Side-chain replacements in a minibinder against an Azospirillum regulator

The target is a putative transcriptional regulator (modular protein) from Azospirillum, possibly a single domain of it: MTAIRSTEKMPNDRKDVITPAQCRAGRGLVRMSQEQLAEAAEVGEKTIADFERESGRQLHIRTLRALRAALEAAGVEIIPENGGGEGVRLKKDRPKEADVI

The starting binder is an 88-residue helical miniprotein: SAEEVLKEVAKEVQKKGGLPYNIIFIIMLIILKKLRRGKIEVRNAEELEKLFDKELEGMSLDEEEKKEIKKILKKDAEEFERRLKEAQ

Computed backbone of the complex, before any changes:
């Protein structure tokens, strides 16, 4: 018998993904070009450009996580929407060794 | 290998934190990714500095920021070369 699963939504797992605005702002904080983020995240540069332009292109969760990981490795903290609005800032605390190396 | 040595140096840079070190770290990560793919080779400090300068020119930084970053990078590149020679 095949188990039937309810449809899961992703809004409660926003810590795992970034928005186009967070991606644009995070890159700005650490001064990366779209090309540099593409190389660091191992994602296509056009994919990032389309994502940041909000072209309607939906990215795979793995791609969103890779973009986030590269920004976090560069010192960006991703702040999920939590009453105060979504955002980004430079980390004050030094992260432990990131898996991006 | 150059990849292994650069990874060690990059981890030490990451621990320092702050904007100049964050920028140095992300450029080192970019260079590491290219090394892993076989797209580039890095044999000494001068070659590492040239690769770094190329990436740095693509960043939204003023000249004072670039000067500070290059000064710090020079020491990291010399350490990279020293360790690379010891590993060979």
């Amino acid at each position: 018998m095949t188990a039937i699963r309810s449809t899961e939504k992703m809004p409660n797992d926003r810590k795992d993904v970034i928005t186009p605005a967070q991606c644009r702002a995070g890159r700005g904080l650490v001064r990366m070009s779209q090309e540099q983020l593409a190389e660091a995240a191992e994602v296509g540069e056009k994919t990032i450009a389309d994502f940041e332009r909000e072209s309607g292109r939906q990215l795979h969760i793995r791609t969103l996580r890779a973009l986030r990981a590269a920004l976090e490795a560069a010192g960006v903290e991703i702040i999920p929407e939590n009453g105060g609005g979504e955002g980004v800032r430079l980390k004050k605390d030094r992260p432990k060794e990131a898996d991006v190396i | 290998s150059a990849e292994e040595v650069l990874k060690e140096v990059a981890k030490e840079v990451q621990k320092k934190g702050g904007l100049p070190y964050n920028i140095i770290f992300i450029i080192m990560l970019i260079i590491l990714k290219k090394l892993r793919r076989g797209k580039i080779e890095v044999r000494n400090a001068e070659e590492l500095e040239k690769l770094f300068d190329k990436e740095l020119e693509g960043m939204s930084l003023d000249e004072e920021e670039k000067k500070e970053i290059k000064k710090i990078l020079k020491k990291d590149a010399e350490e990279f070369e020293r360790r690379l020679k010891e590993a060979q």

The site on the target combines a nonpolar patch, including M32, A40, A73 and A74, with the polar side chains of R31, Q36, E39 and E42. The binder's second helix lays N22, F25, I26 and I30 across the patch, then presents K33, K34 and R37 to the target's glutamates. Binder E55, in the third helix, hydrogen bonds to target Q36, while binder M59, S60, L61 and E65 gather around target R31.

All structures and binding outcomes here are computational estimates, and none has been measured. Each step makes one replacement in the parent, meaning the best design up to that point.

Step 1 is K34Y in the binder's second helix, and it is computed to be strongly unfavorable. The parent's lysine rests against target E39, whereas the tyrosine variant cannot be placed reliably on the target. A flexible, positive side chain probably suits this acidic neighbor better than a bulky neutral ring does. K34 stays.

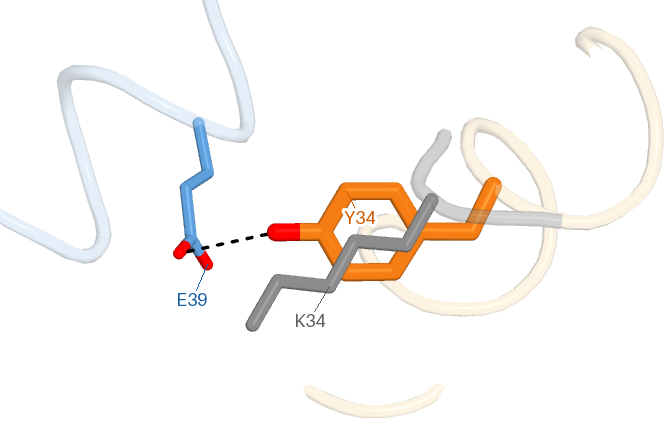
Binder K34Y beside target E39, with the old side chain in gray, the new one in orange and the target in blue. Throughout, dashed lines are the polar contacts of just the one model drawn; some don't hold up in repeat predictions, and the text doesn't count them.

Step 2, I30Q, gives a large predicted loss. Binder I30 lies a turn earlier in the same helix, against target Q36, E39 and A40, and with glutamine there is no dependable model of the complex. The likely reason is that alanine and the carbon stems of the polar residues form a nonpolar seat, where an amide would shed water for little return.

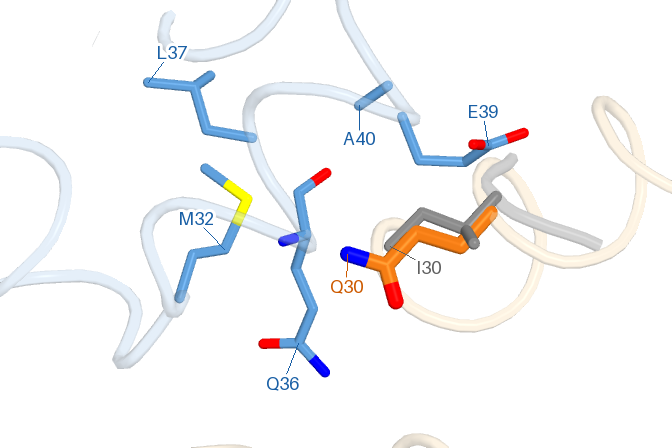
Binder I30Q, with the variant laid onto the parent's pose, among target M32, Q36, L37, E39 and A40.

In step 3, E55D in the third helix is computed to be unfavorable. Aspartate keeps the backbone hydrogen bond with target Q36 but loses the additional hydrogen bond that glutamate makes to it. The charge is unchanged and the side chain is one carbon shorter, which suggests that reach matters here.

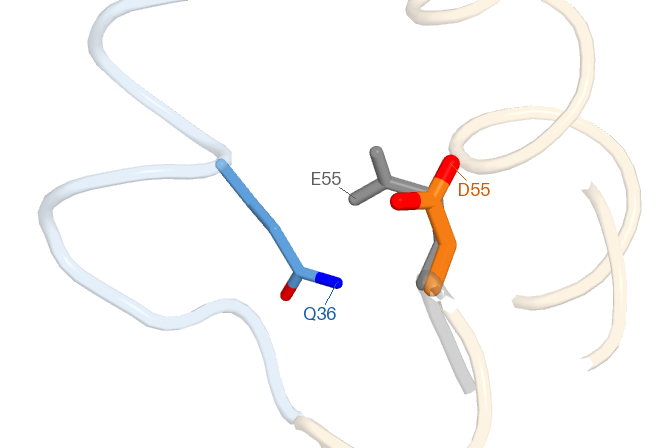
Binder E55D next to target Q36.

Step 4 makes R37N toward the end of the second helix, for a predicted loss. The arginine's salt bridge with target E39 disappears, and asparagine only grazes target E42. Binder K39 picks up a salt bridge to target E39, but this apparently does not make up for the long, charged arginine.

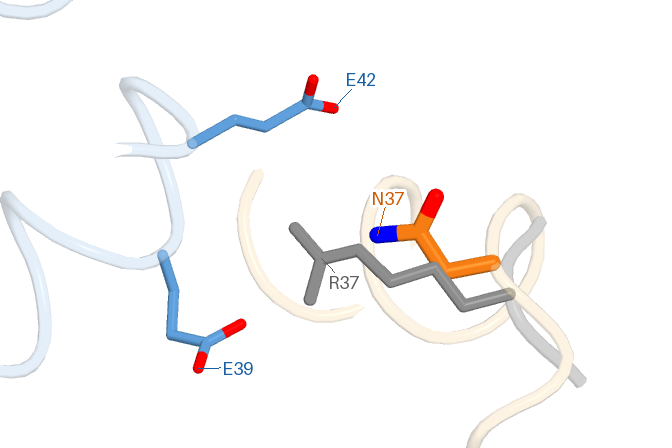
Binder R37N with target E39 and E42.

E65D, in the fourth helix, is step 5 and is computed to be unfavorable. Glutamate forms a salt bridge with target R31, while aspartate has no lasting contact with the target, presumably because it falls short. Packing also shifts in the second helix, where binder L29 takes over from I30 against target A40.

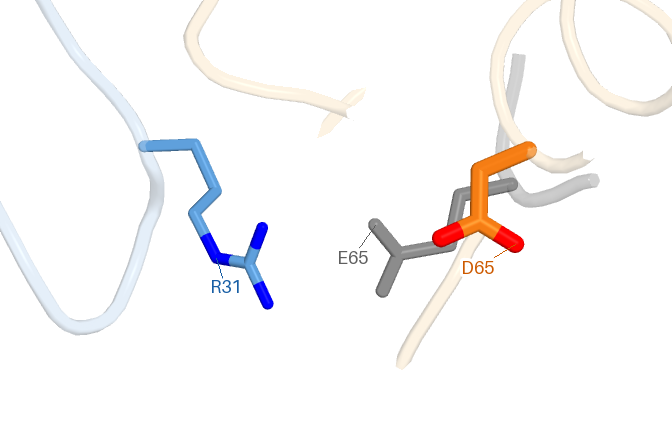
Binder E65D and target R31.

Step 6 is I30G, and the predicted loss is large. The side chain that fits against target Q36, E39 and A40 is removed altogether, and the binder's position becomes uncertain. Glycine would be expected both to leave a gap and to loosen the helix, and this result cannot separate those effects.

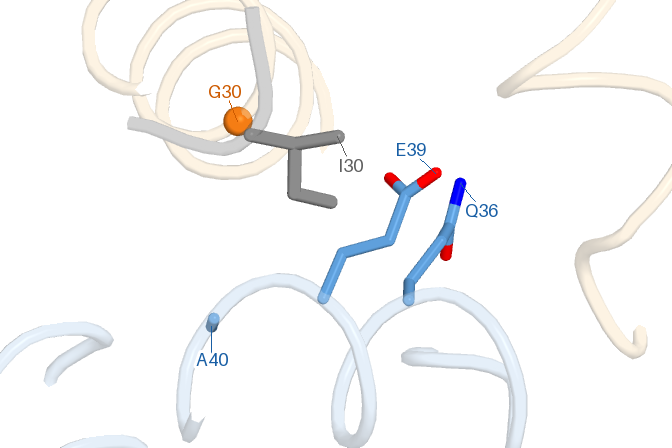
Binder I30G facing target Q36, E39 and A40.

Step 7, K11R in the first helix, is computed to be favorable. The lysine has no persistent target contact, but arginine lies against I101 at the target's C terminus. Binder L29 also gains contact with I101, and binder S60 gains a main-chain hydrogen bond to the backbone of target R31. Arginine keeps the charge while offering more reach and a broad, flat end, which may help it engage the target's tail. The K11R design becomes the parent.

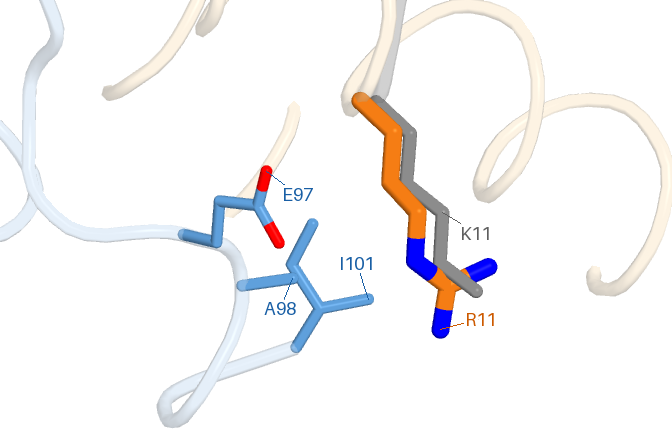
Binder K11R with target E97, A98 and I101.

In step 8, E55T brings a large predicted loss. The parent's glutamate hydrogen bonds with target Q36, and the threonine variant yields no trustworthy arrangement in which to inspect contacts. Threonine is short, uncharged and branched near the backbone, so it plausibly misses Q36 and sits less comfortably in the helix.

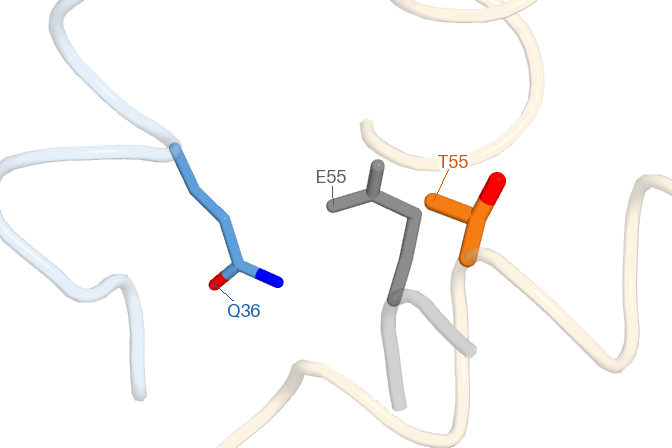
Binder E55T beside target Q36.

Step 9 tries I30F, which is computed to be highly unfavorable. Isoleucine's fit against target Q36, E39 and A40 gives way to a complex with no well-defined placement. Since phenylalanine is also hydrophobic, nonpolar character alone seems insufficient, and the ring is probably too large for the space.

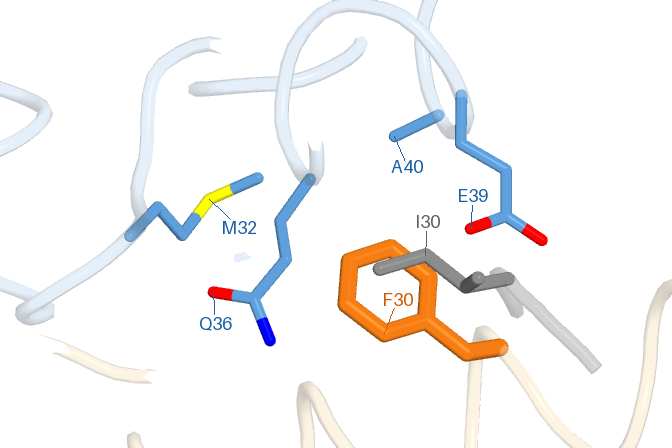
Binder I30F among target M32, Q36, E39 and A40.

With R37M, step 10 shows a large predicted loss. The salt bridge to target E39 goes, methionine finds no stable partner on the target, and the main-chain hydrogen bond between binder S60 and target R31 is lost too. Methionine has much of arginine's length without its charge. Together with the asparagine result, that points to the charged group as the useful feature.

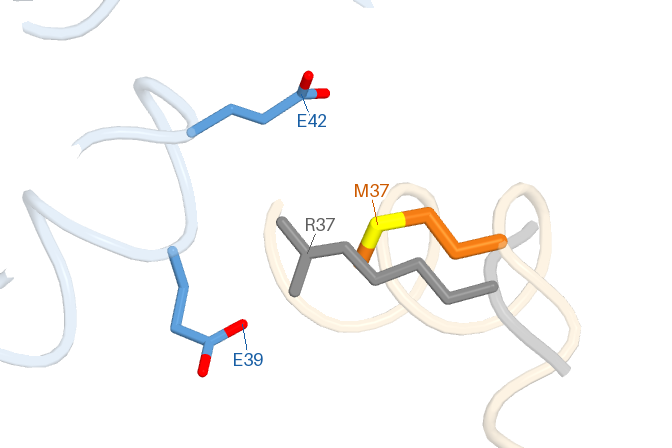
Binder R37M near target E39 and E42.

Step 11, E55L, is computed to be strongly unfavorable. Leucine retains the backbone hydrogen bond with target Q36, but its side chain cannot hydrogen bond. Elsewhere, binder I23 gains contact with target R31 and binder M59 with Q36. The hold on the target's tail recedes, as binder L29 leaves V100 and I101 and binder K33 loses its hydrogen bond to the V100 backbone. The new packing appears to be a poor exchange for what is lost.

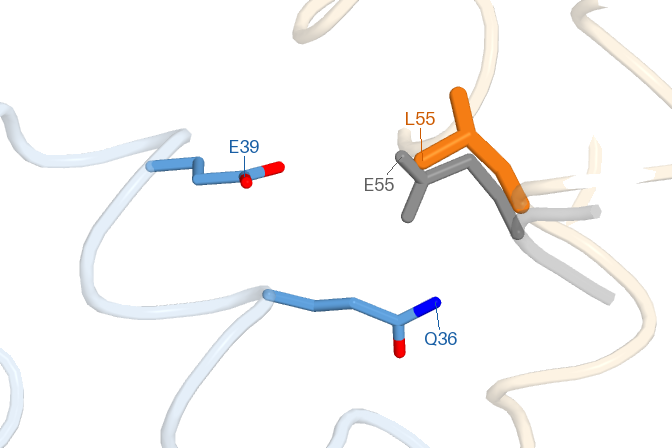
Binder E55L with target Q36 and E39.

Step 12 places G58K at the end of the third helix and gives a predicted gain. Glycine only brushes target S33 and Q36, whereas lysine lies along target E35 and forms a salt bridge with it. Binder N22 loses its hydrogen bond to the backbone of target A74, and binder K34 loses contact with target E39. The new charge pair seems to outweigh these, and replacing glycine may also steady the helix. The parent now carries K11R and G58K.

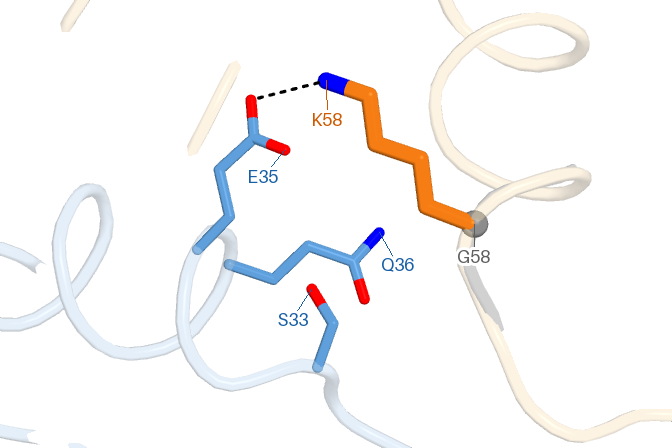
Binder G58K alongside target S33, E35 and Q36.

Step 13 is I40V, in the loop after the binder's second helix, and it is computed to be neutral. Neither side chain keeps contact with the target, so trimming a carbon here has little apparent bearing on the interface. The parent keeps I40.

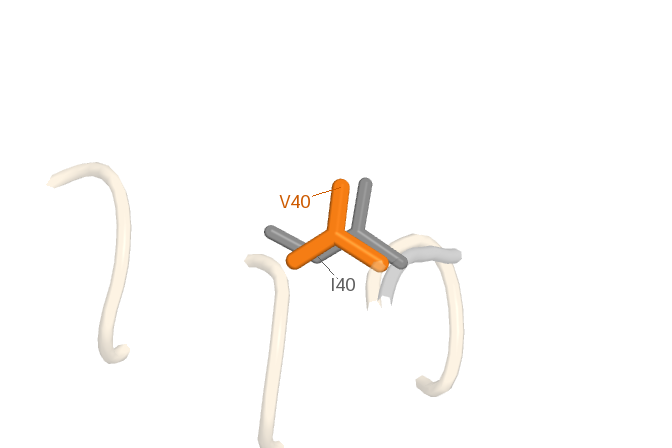
Binder I40V, with no target residue near enough to draw.

In step 14, E55K produces a large predicted loss. Lysine gives up the hydrogen bonding to target Q36 and forms a salt bridge with target E39, while binder R37 loses its own bridge to that residue. Also lost are the hydrogen bond from binder Q14 to the backbone of target A73 and the contact of binder I26 with target V30. The lysine may simply compete with R37 for a partner, so a new salt bridge need not be a net addition.

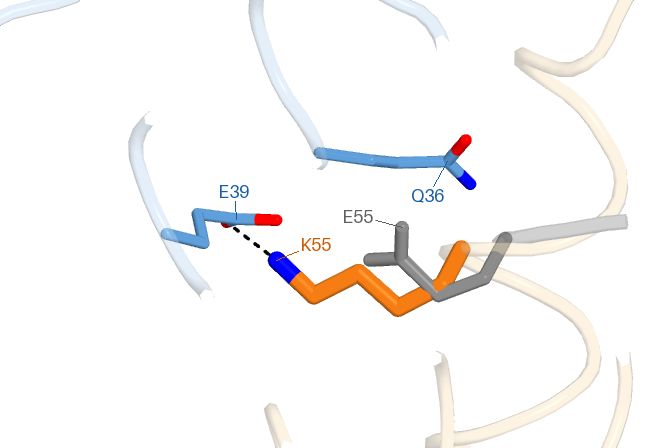
Binder E55K near target Q36 and E39.

D53L, in the third helix, leaves the prediction essentially unchanged in step 15. Neither aspartate nor leucine engages the target, which probably explains why such a sharp chemical change is tolerated. Binder K34 regains contact with target E39 without evident benefit, and the replacement is not kept.

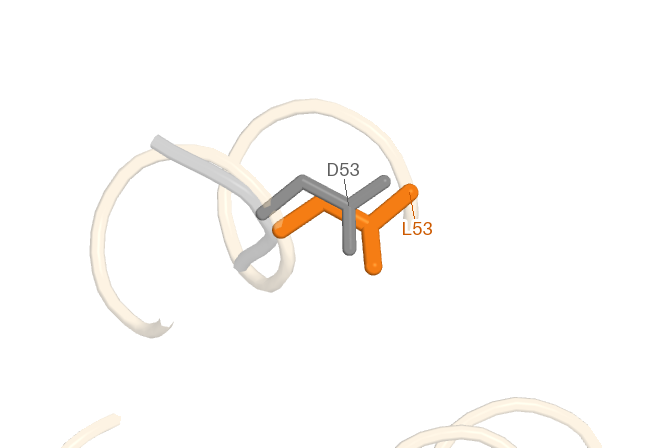
Binder D53L, which has no target residue within drawing range.

Step 16, M59I in the loop after the third helix, is computed to be strongly unfavorable. Methionine rests against target R31, and isoleucine touches both R31 and Q36. Binder N22 recovers its hydrogen bond to the backbone of target A74, and binder L32 meets target I101, but binder S60 loses its backbone hydrogen bond to R31. A side chain branched near the backbone may distort this loop, although the contacts alone do not explain the size of the loss.

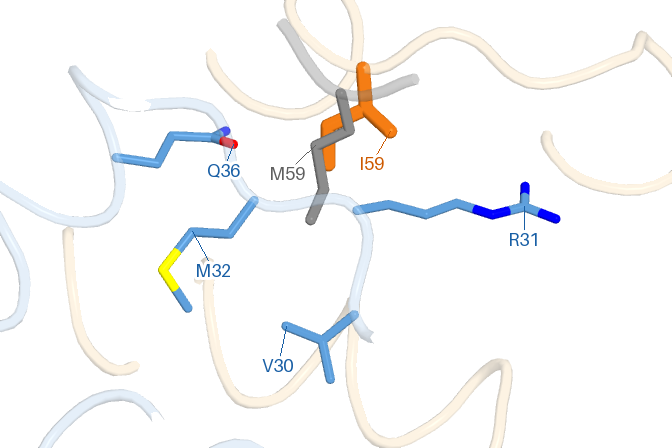
Binder M59I among target V30, R31, M32 and Q36.

Step 17 makes I30V, for a predicted gain. Valine keeps the contacts that isoleucine has in this parent, with target Q36 and E39. Binder K33 and K34 now both lie against target E39, and binder N22 hydrogen bonds to the backbone of target A74. Valine is nonpolar and branched like isoleucine but one carbon smaller, which may let the helix settle closer without leaving the gap expected from glycine. I30V joins the parent.

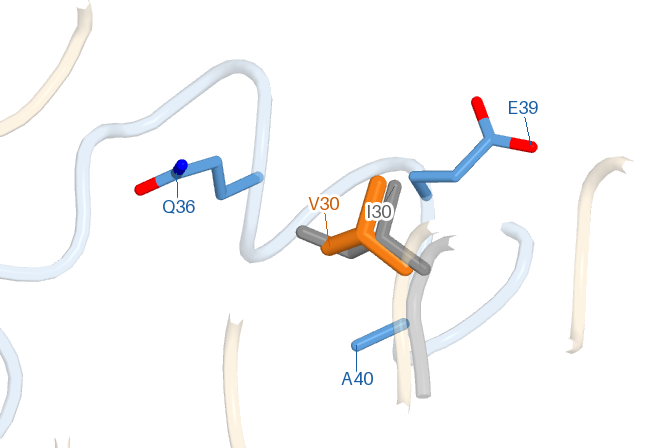
Binder I30V against target Q36, E39 and A40.

Step 18, D62S in the loop before the fourth helix, is computed to make no appreciable difference. The position has no sustained target contact with either residue, even though neighboring binder L61 is at the interface. D62 is retained.

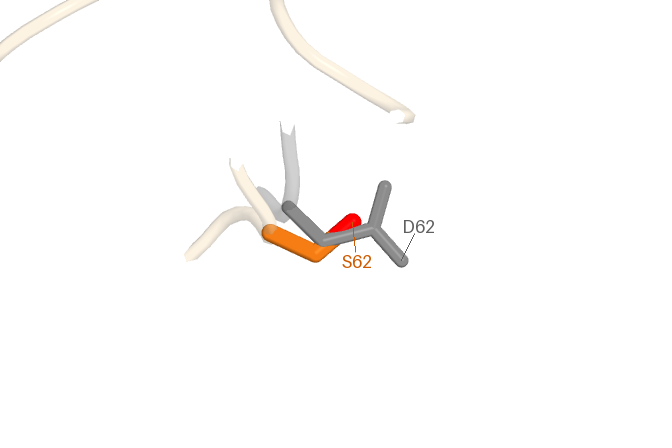
Binder D62S, with no target residue close enough to appear.

The best design overall carries K11R, I30V and G58K. It shows a large predicted gain over the start, and its interface is modelled with confidence. Its sequence is: SAEEVLKEVAREVQKKGGLPYNIIFIIMLVILKKLRRGKIEVRNAEELEKLFDKELEKMSLDEEEKKEIKKILKKDAEEFERRLKEAQ

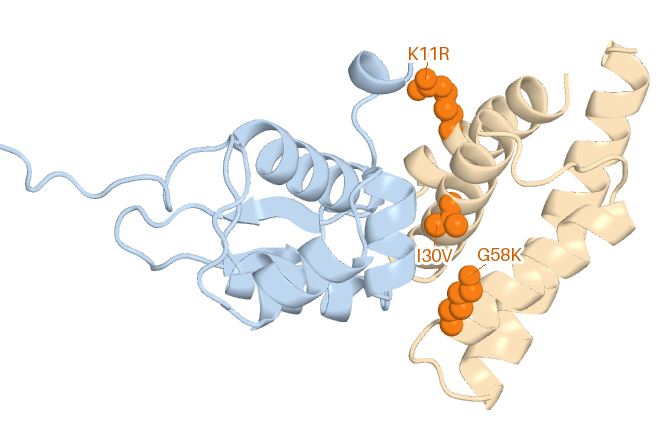
The whole final complex, with the target in pale blue, the binder in pale orange and the side chains that differ from the start as orange spheres.

Against this target, the predictions favor a helix that fits closely over the nonpolar patch. In the final model, binder N22, F25, I26 and L29 cover target V30, M32, A40, A73 and A74, although those binder positions were never varied. At binder position 30, facing target Q36 and E39, the preference is for a compact, branched hydrophobic residue. Valine does best and isoleucine next, while glutamine, glycine and phenylalanine all bring large predicted losses.

Along the target's acidic edge, the predictions favor long, positive side chains: binder K34 and R37 toward E39, K58 toward E35 and, judging by contacts alone, K33 toward E42. Arginine is also preferred to lysine at binder position 11, though its contact with the target's tail is absent from the final model, so the reason is less secure. Full-length glutamates are favored at binder position 55, to hydrogen bond with target Q36, and at position 65, to pair with target R31. Methionine is favored over isoleucine at position 59, in the binder loop that meets R31.

The changes to avoid, by these predictions, are shortening those glutamates, putting a neutral or positive residue at binder position 55, and removing the charge at binder positions 34 or 37. The replacements tried away from the interface, at binder positions 40, 53 and 62, offer no computed advantage.